# Side-chain changes in a minibinder against Streptomyces levansucrase

The starting design was a 67-residue minibinder with two helices lying against a loop-rich patch of Streptomyces levansucrase.

Target sequence: MTQQPMNSAPSADKATEYLEAVRGRMRADGCSLTKTTWGDHQVVLGSRSDRKLRWMATKAELFVFAAVVPEVDVRVLAGFTEWAMAFARSARGGVIGARNAASVLPALISGSVQPEAVDWAAADARLLGATVIGRPVTVETAFKGSARVTLHRGRSMYGGMFTGHVLEKAARYFP

Starting binder: MKTFEELVVLPLADRLHAFLNLYRKGYEEAKKNKTIDEKLAKETFFKIEDTMDDVFDLLQEIVDAEN

Binder A13, L16, H17, L20, M52 and F56 gathered around target M56, while binder Y23, R24, Y27, K42, F45 and F46 surrounded target M157. Salt bridges joined binder D14 to target R99, E49 and D50 to target R155, and D57 to target R54.

All structures and binding effects here were computed, not measured. Each candidate was made from, and compared with, the parent sequence, meaning the best design up to that point. Changes always refer to binder residues.

## E49->Y and D50->Y

Placing two tyrosines in helix 2 gave a candidate that underperformed badly in silico. Both original acids had paired with target R155, and without them the binder could not be placed reliably. Losing the negative charge beside that arginine was a plausible cause, as was the added bulk.

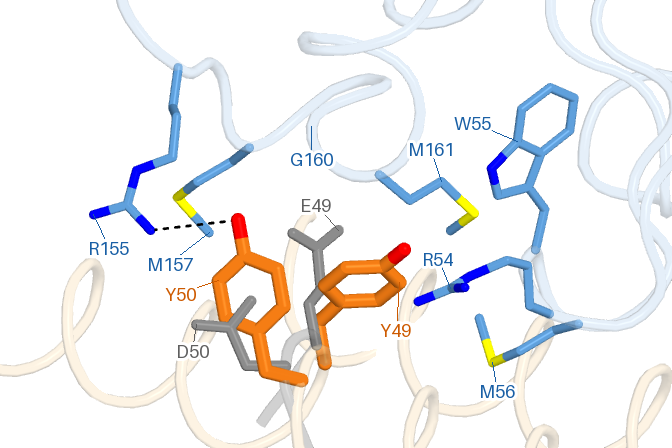
E49->Y and D50->Y near target R155 and M161, with old side chains in gray, new ones in orange and target residues in blue. Here and below, any dashes link polar atoms that lie close in one sampled model; the discussion ignores those that don't recur across predictions.

## F56->W and V63->I

This pair of larger helix 2 side chains underperformed in silico. F56 had touched target L53 and M56, whereas tryptophan kept only M56. Isoleucine at 63 merely grazed L53, where valine had rested against it. Extra size apparently made for a poorer fit around that leucine.

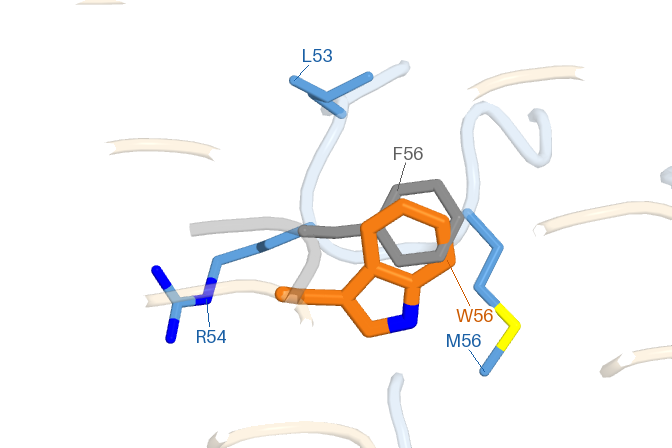
F56->W beside target L53, R54 and M56.

## A18->E and R24->V

With these helix 1 changes, the candidate underperformed the parent sequence in silico. Position 18 had no consistent target contact either way. Valine at 24 still met target M157 and Y158 but could not make arginine's hydrogen bond to the M157 backbone, the likelier source of the decline.

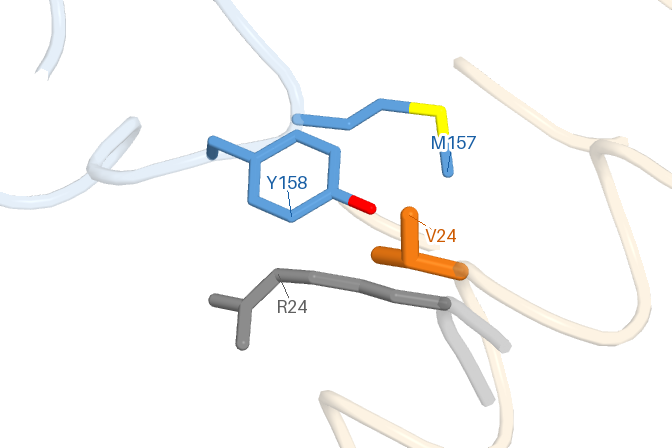
R24->V beside target M157 and Y158.

## R24->K and E49->Q

Although both changes were conservative, the candidate underperformed in silico. Lysine stayed against target M157 and Y158 but lost the backbone hydrogen bond. Glutamine gave up the salt bridge to target R155 and bonded to the M161 backbone, while binder H17 gained packing against target T58. The new contacts seemingly did not make up for the old.

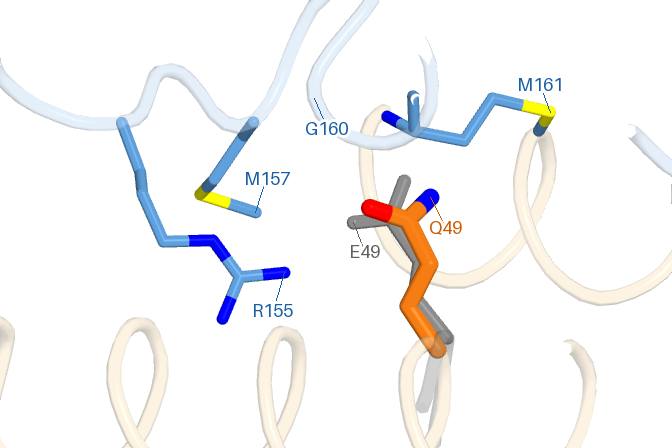
E49->Q near target R155, G160 and M161.

## R24->A, F45->W and E49->W

The triple change underperformed by a wide margin in silico and yielded no dependable model of the complex. It removed the groups that had bonded to target M157 and R155, and enlarged the ring beside M157. Lost polar contacts, crowding or both could have been responsible.

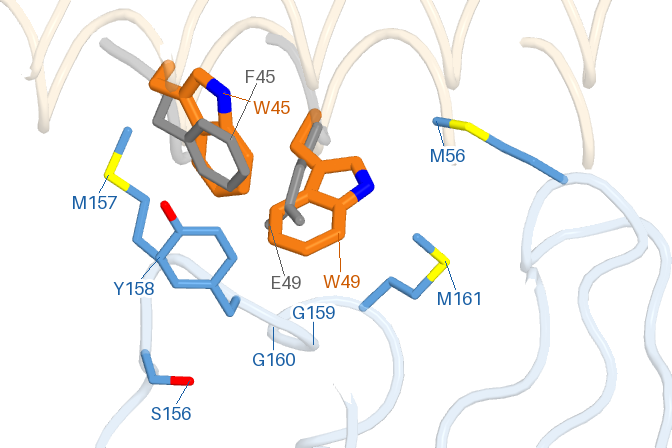
E49->W and F45->W near target M157, G160 and M161.

## L10->W and K42->W

In silico, this candidate underperformed. In helix 1, L10 had leaned on target R99, and in helix 2, K42 had lain against target M157. The binder's position became uncertain with the tryptophans, so no contacts were available to explain the result.

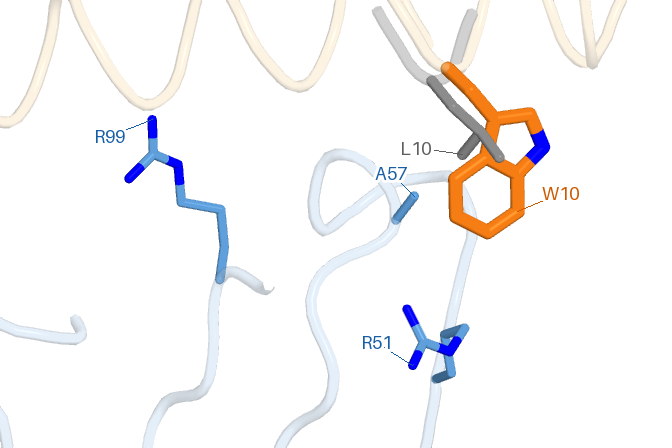
L10->W near target R51, A57 and R99.

## H17->F, L20->F and E49->K

Together these changes underperformed severely in silico, leaving no trustworthy binding arrangement. H17 and L20 had both contacted target M56, which two phenylalanines may have crowded. Lysine at 49 also put a positive charge where glutamate had paired with target R155, probably inviting repulsion.

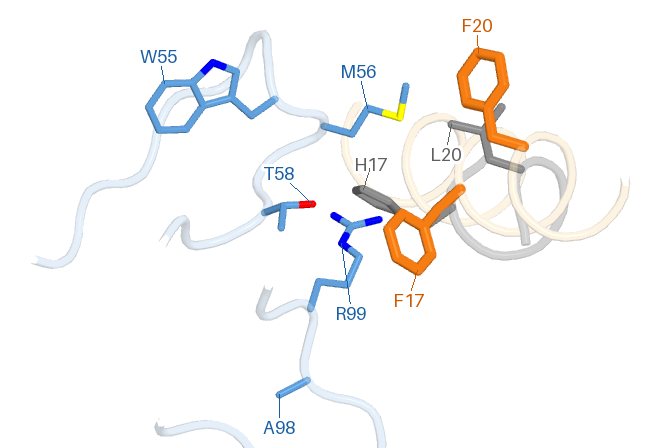
H17->F and L20->F near target M56, T58 and R99.

## E28->M and F45->H

This candidate ran about level with the parent sequence in silico and was not kept. Position 28 only brushed target Y158 before and after, and histidine at 45 preserved the ring contact with target M157. Elsewhere, binder D53 settled against target R54 while binder M52 lost target M56, possibly an even trade.

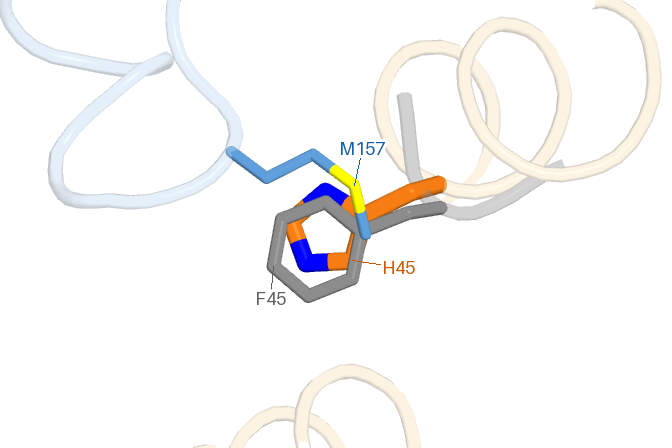
F45->H beside target M157.

## L7->E and H17->L

The pair made little difference in silico, so the starting design remained the parent sequence. Position 7 had no regular target contact in either form. Leucine at 17 stayed against target M56 but gave up histidine's hydrogen bonds to T58 and the M56 backbone, along with its R99 contact. Binder L16 also left M56. The even result suggested that those hydrogen bonds were dispensable.

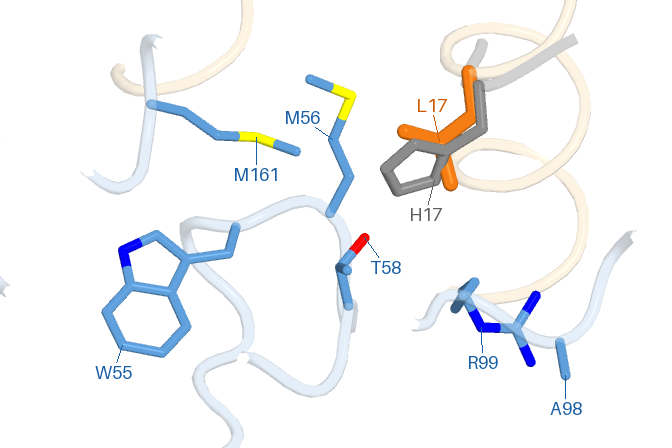
H17->L near target M56, T58 and R99.

## D53->E and D57->V

These helix 2 changes outperformed the starting design in silico, and both were carried forward. D53 had hardly reached target R54, whereas the longer glutamate formed a salt bridge with it and lay against both R54 and M161. Valine at 57 lost its predecessor's salt bridge and only skimmed R54. The charge pair had in effect moved one helical turn, and the added packing may have supplied the gain.

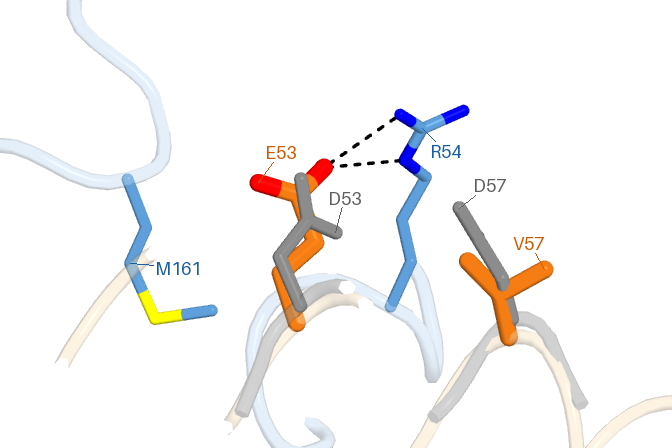
D53->E and D57->V beside target R54 and M161.

## R24->L and Q60->W

Against the new parent sequence, this candidate underperformed sharply in silico. Leucine touched target M157 and Y158 without arginine's backbone hydrogen bond. Tryptophan replaced glutamine against target L53, but binder V9 and F56 lost that leucine, and the salt bridge from binder E53 to target R54 disappeared. The large ring may have displaced its neighbors.

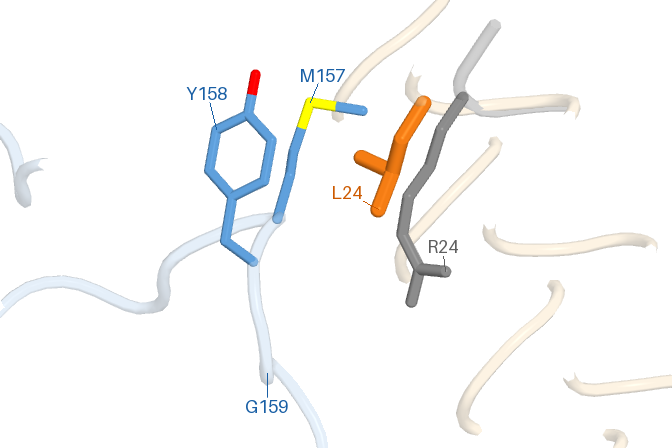
R24->L beside target M157, Y158 and G159.

## F45->Y and E49->Y

The double tyrosine candidate underperformed in silico. Y45 kept the contact with target M157 and added a hydrogen bond to its backbone. Y49 lay against target M56 and M161 but lost the R155 salt bridge and the G160 contact. Binder H17 gained target M161 as E53 lost it, and R24 regained packing against M157. The missing charge pair plausibly outweighed the additions.

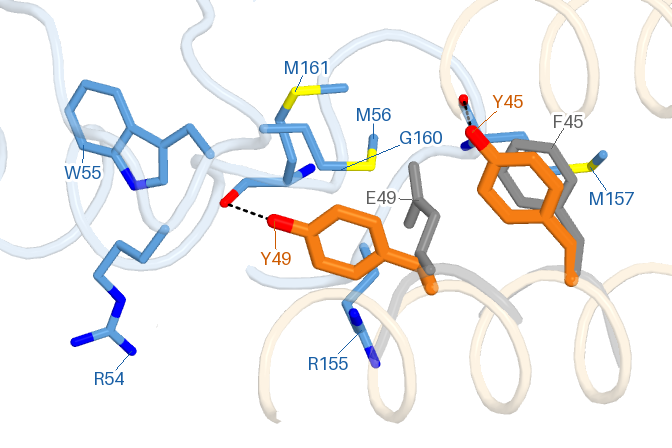
E49->Y and F45->Y near target M56, R155, M157 and M161.

## L16->S, H17->L and E53->M

This trio outperformed the parent sequence in silico and replaced it. The small serine had only a slight contact with target M56, while L17 traded histidine's hydrogen bonds for packing against M56 and R99. Methionine at 53 left target R54 but kept M161, a suitably nonpolar partner. Binder R24 also packed against target M157, and E28 bonded to target Y158. Since H17->L had earlier been part of a neutral pair, the gain may have depended on its companions.

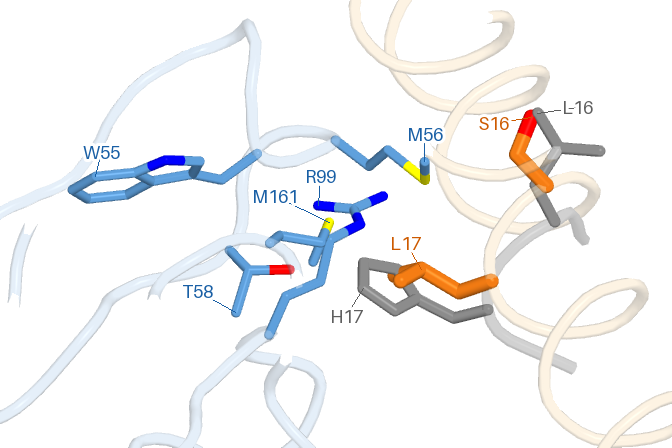
H17->L and L16->S near target M56, T58 and R99.

## R24->Y, F56->I and V57->T

The resulting candidate underperformed in silico. Tyrosine kept target M157 and Y158 but lacked the backbone hydrogen bond. Isoleucine at 56 stayed by target R54 and exchanged M56 for L53, while threonine hydrogen-bonded to R54. Binder E49 gained a bond to the target M161 backbone, but L20 lost M56 and E28 lost its bond to Y158. Thinner coverage of M56 may have compounded the loss at position 24.

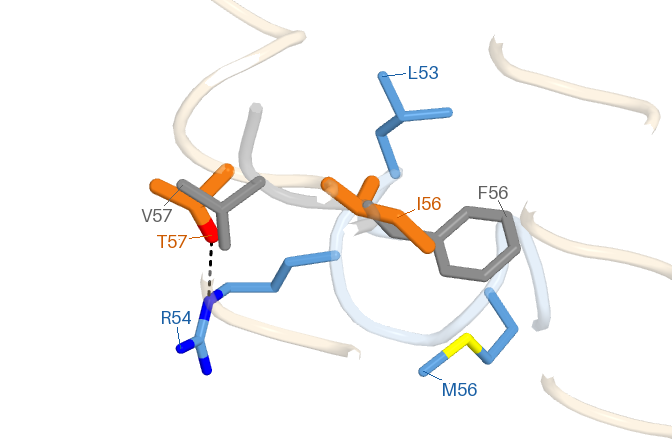
F56->I and V57->T beside target L53, R54 and M56.

## A13->W and S16->M

Enlarging these helix 1 residues produced a candidate that underperformed heavily in silico. Tryptophan kept alanine's contact with target M56 and added a backbone hydrogen bond, while methionine, like serine, scarcely reached M56. However, binder V9 lost target L53, E49 lost G160, and F56 lost R54. Such scattered losses suggested that the bulk had shifted the binder.

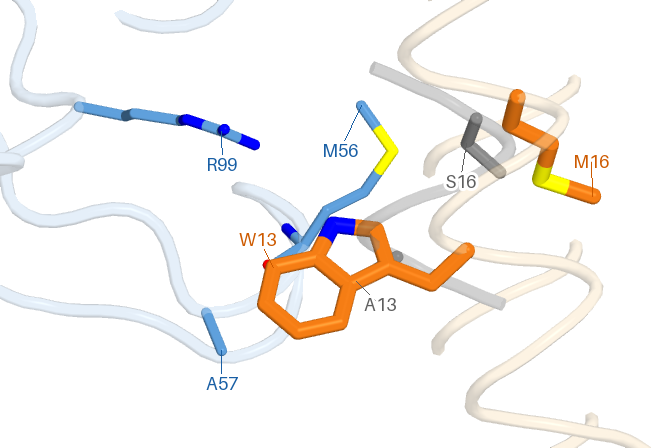
A13->W and S16->M near target M56, A57 and R99.

## F46->W and V57->D

In silico, this helix 2 pair outperformed the parent sequence, and both changes were kept. Tryptophan retained target R155 and S156, gave up M157, and hydrogen-bonded to the S156 backbone, presumably through the ring NH that phenylalanine lacks. Restoring aspartate at 57 turned a marginal contact with target R54 into packing and a salt bridge. Either change could have driven the gain.

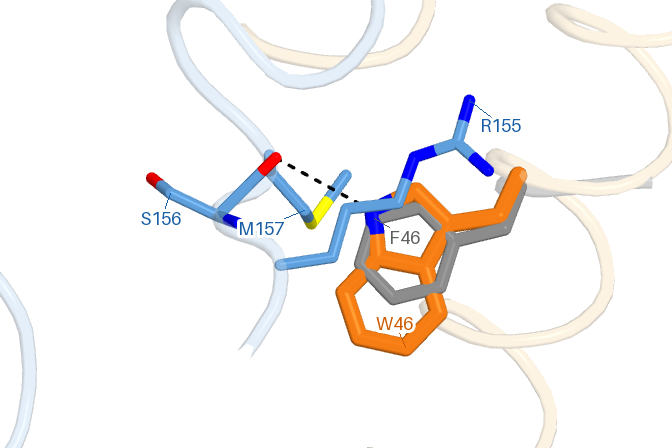
F46->W beside target R155, S156 and M157.

## The final design and what the target wants

That last candidate was the overall best, far outperforming the start in silico with a confidently predicted interface. Its net changes were L16->S, H17->L, F46->W and D53->M.

Final binder: MKTFEELVVLPLADRSLAFLNLYRKGYEEAKKNKTIDEKLAKETFWKIEDTMMDVFDLLQEIVDAEN

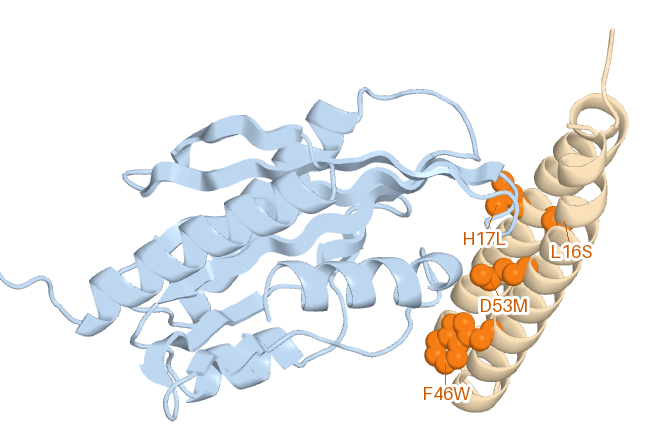
The final complex, with the target in pale blue, the binder in pale orange and side chains differing from the start as orange spheres.

The predictions favored close, largely nonpolar packing around the target's methionines. Binder A13, S16, L17, L20, M52 and F56 enclosed target M56, binder Y23, Y27, K42 and F45 lined target M157, and binder M53 covered target M161. Binder V9, F56, Q60 and V63 held target L53.

The favored polar contacts were acids facing target arginines (D14 with R99, E49 and D50 with R155, D57 with R54) and donors reaching the target backbone (R24 to M157, W46 to S156). Every candidate that replaced R24 or E49 underperformed in silico, although each carried other changes too.

The predictions argued against losing those two residues, and against tryptophan at binder positions 10, 13, 42, 45, 56 or 60, again judged only in combinations. Tryptophan appeared in an improved design only at 46, where it kept most of the old packing and added a backbone hydrogen bond.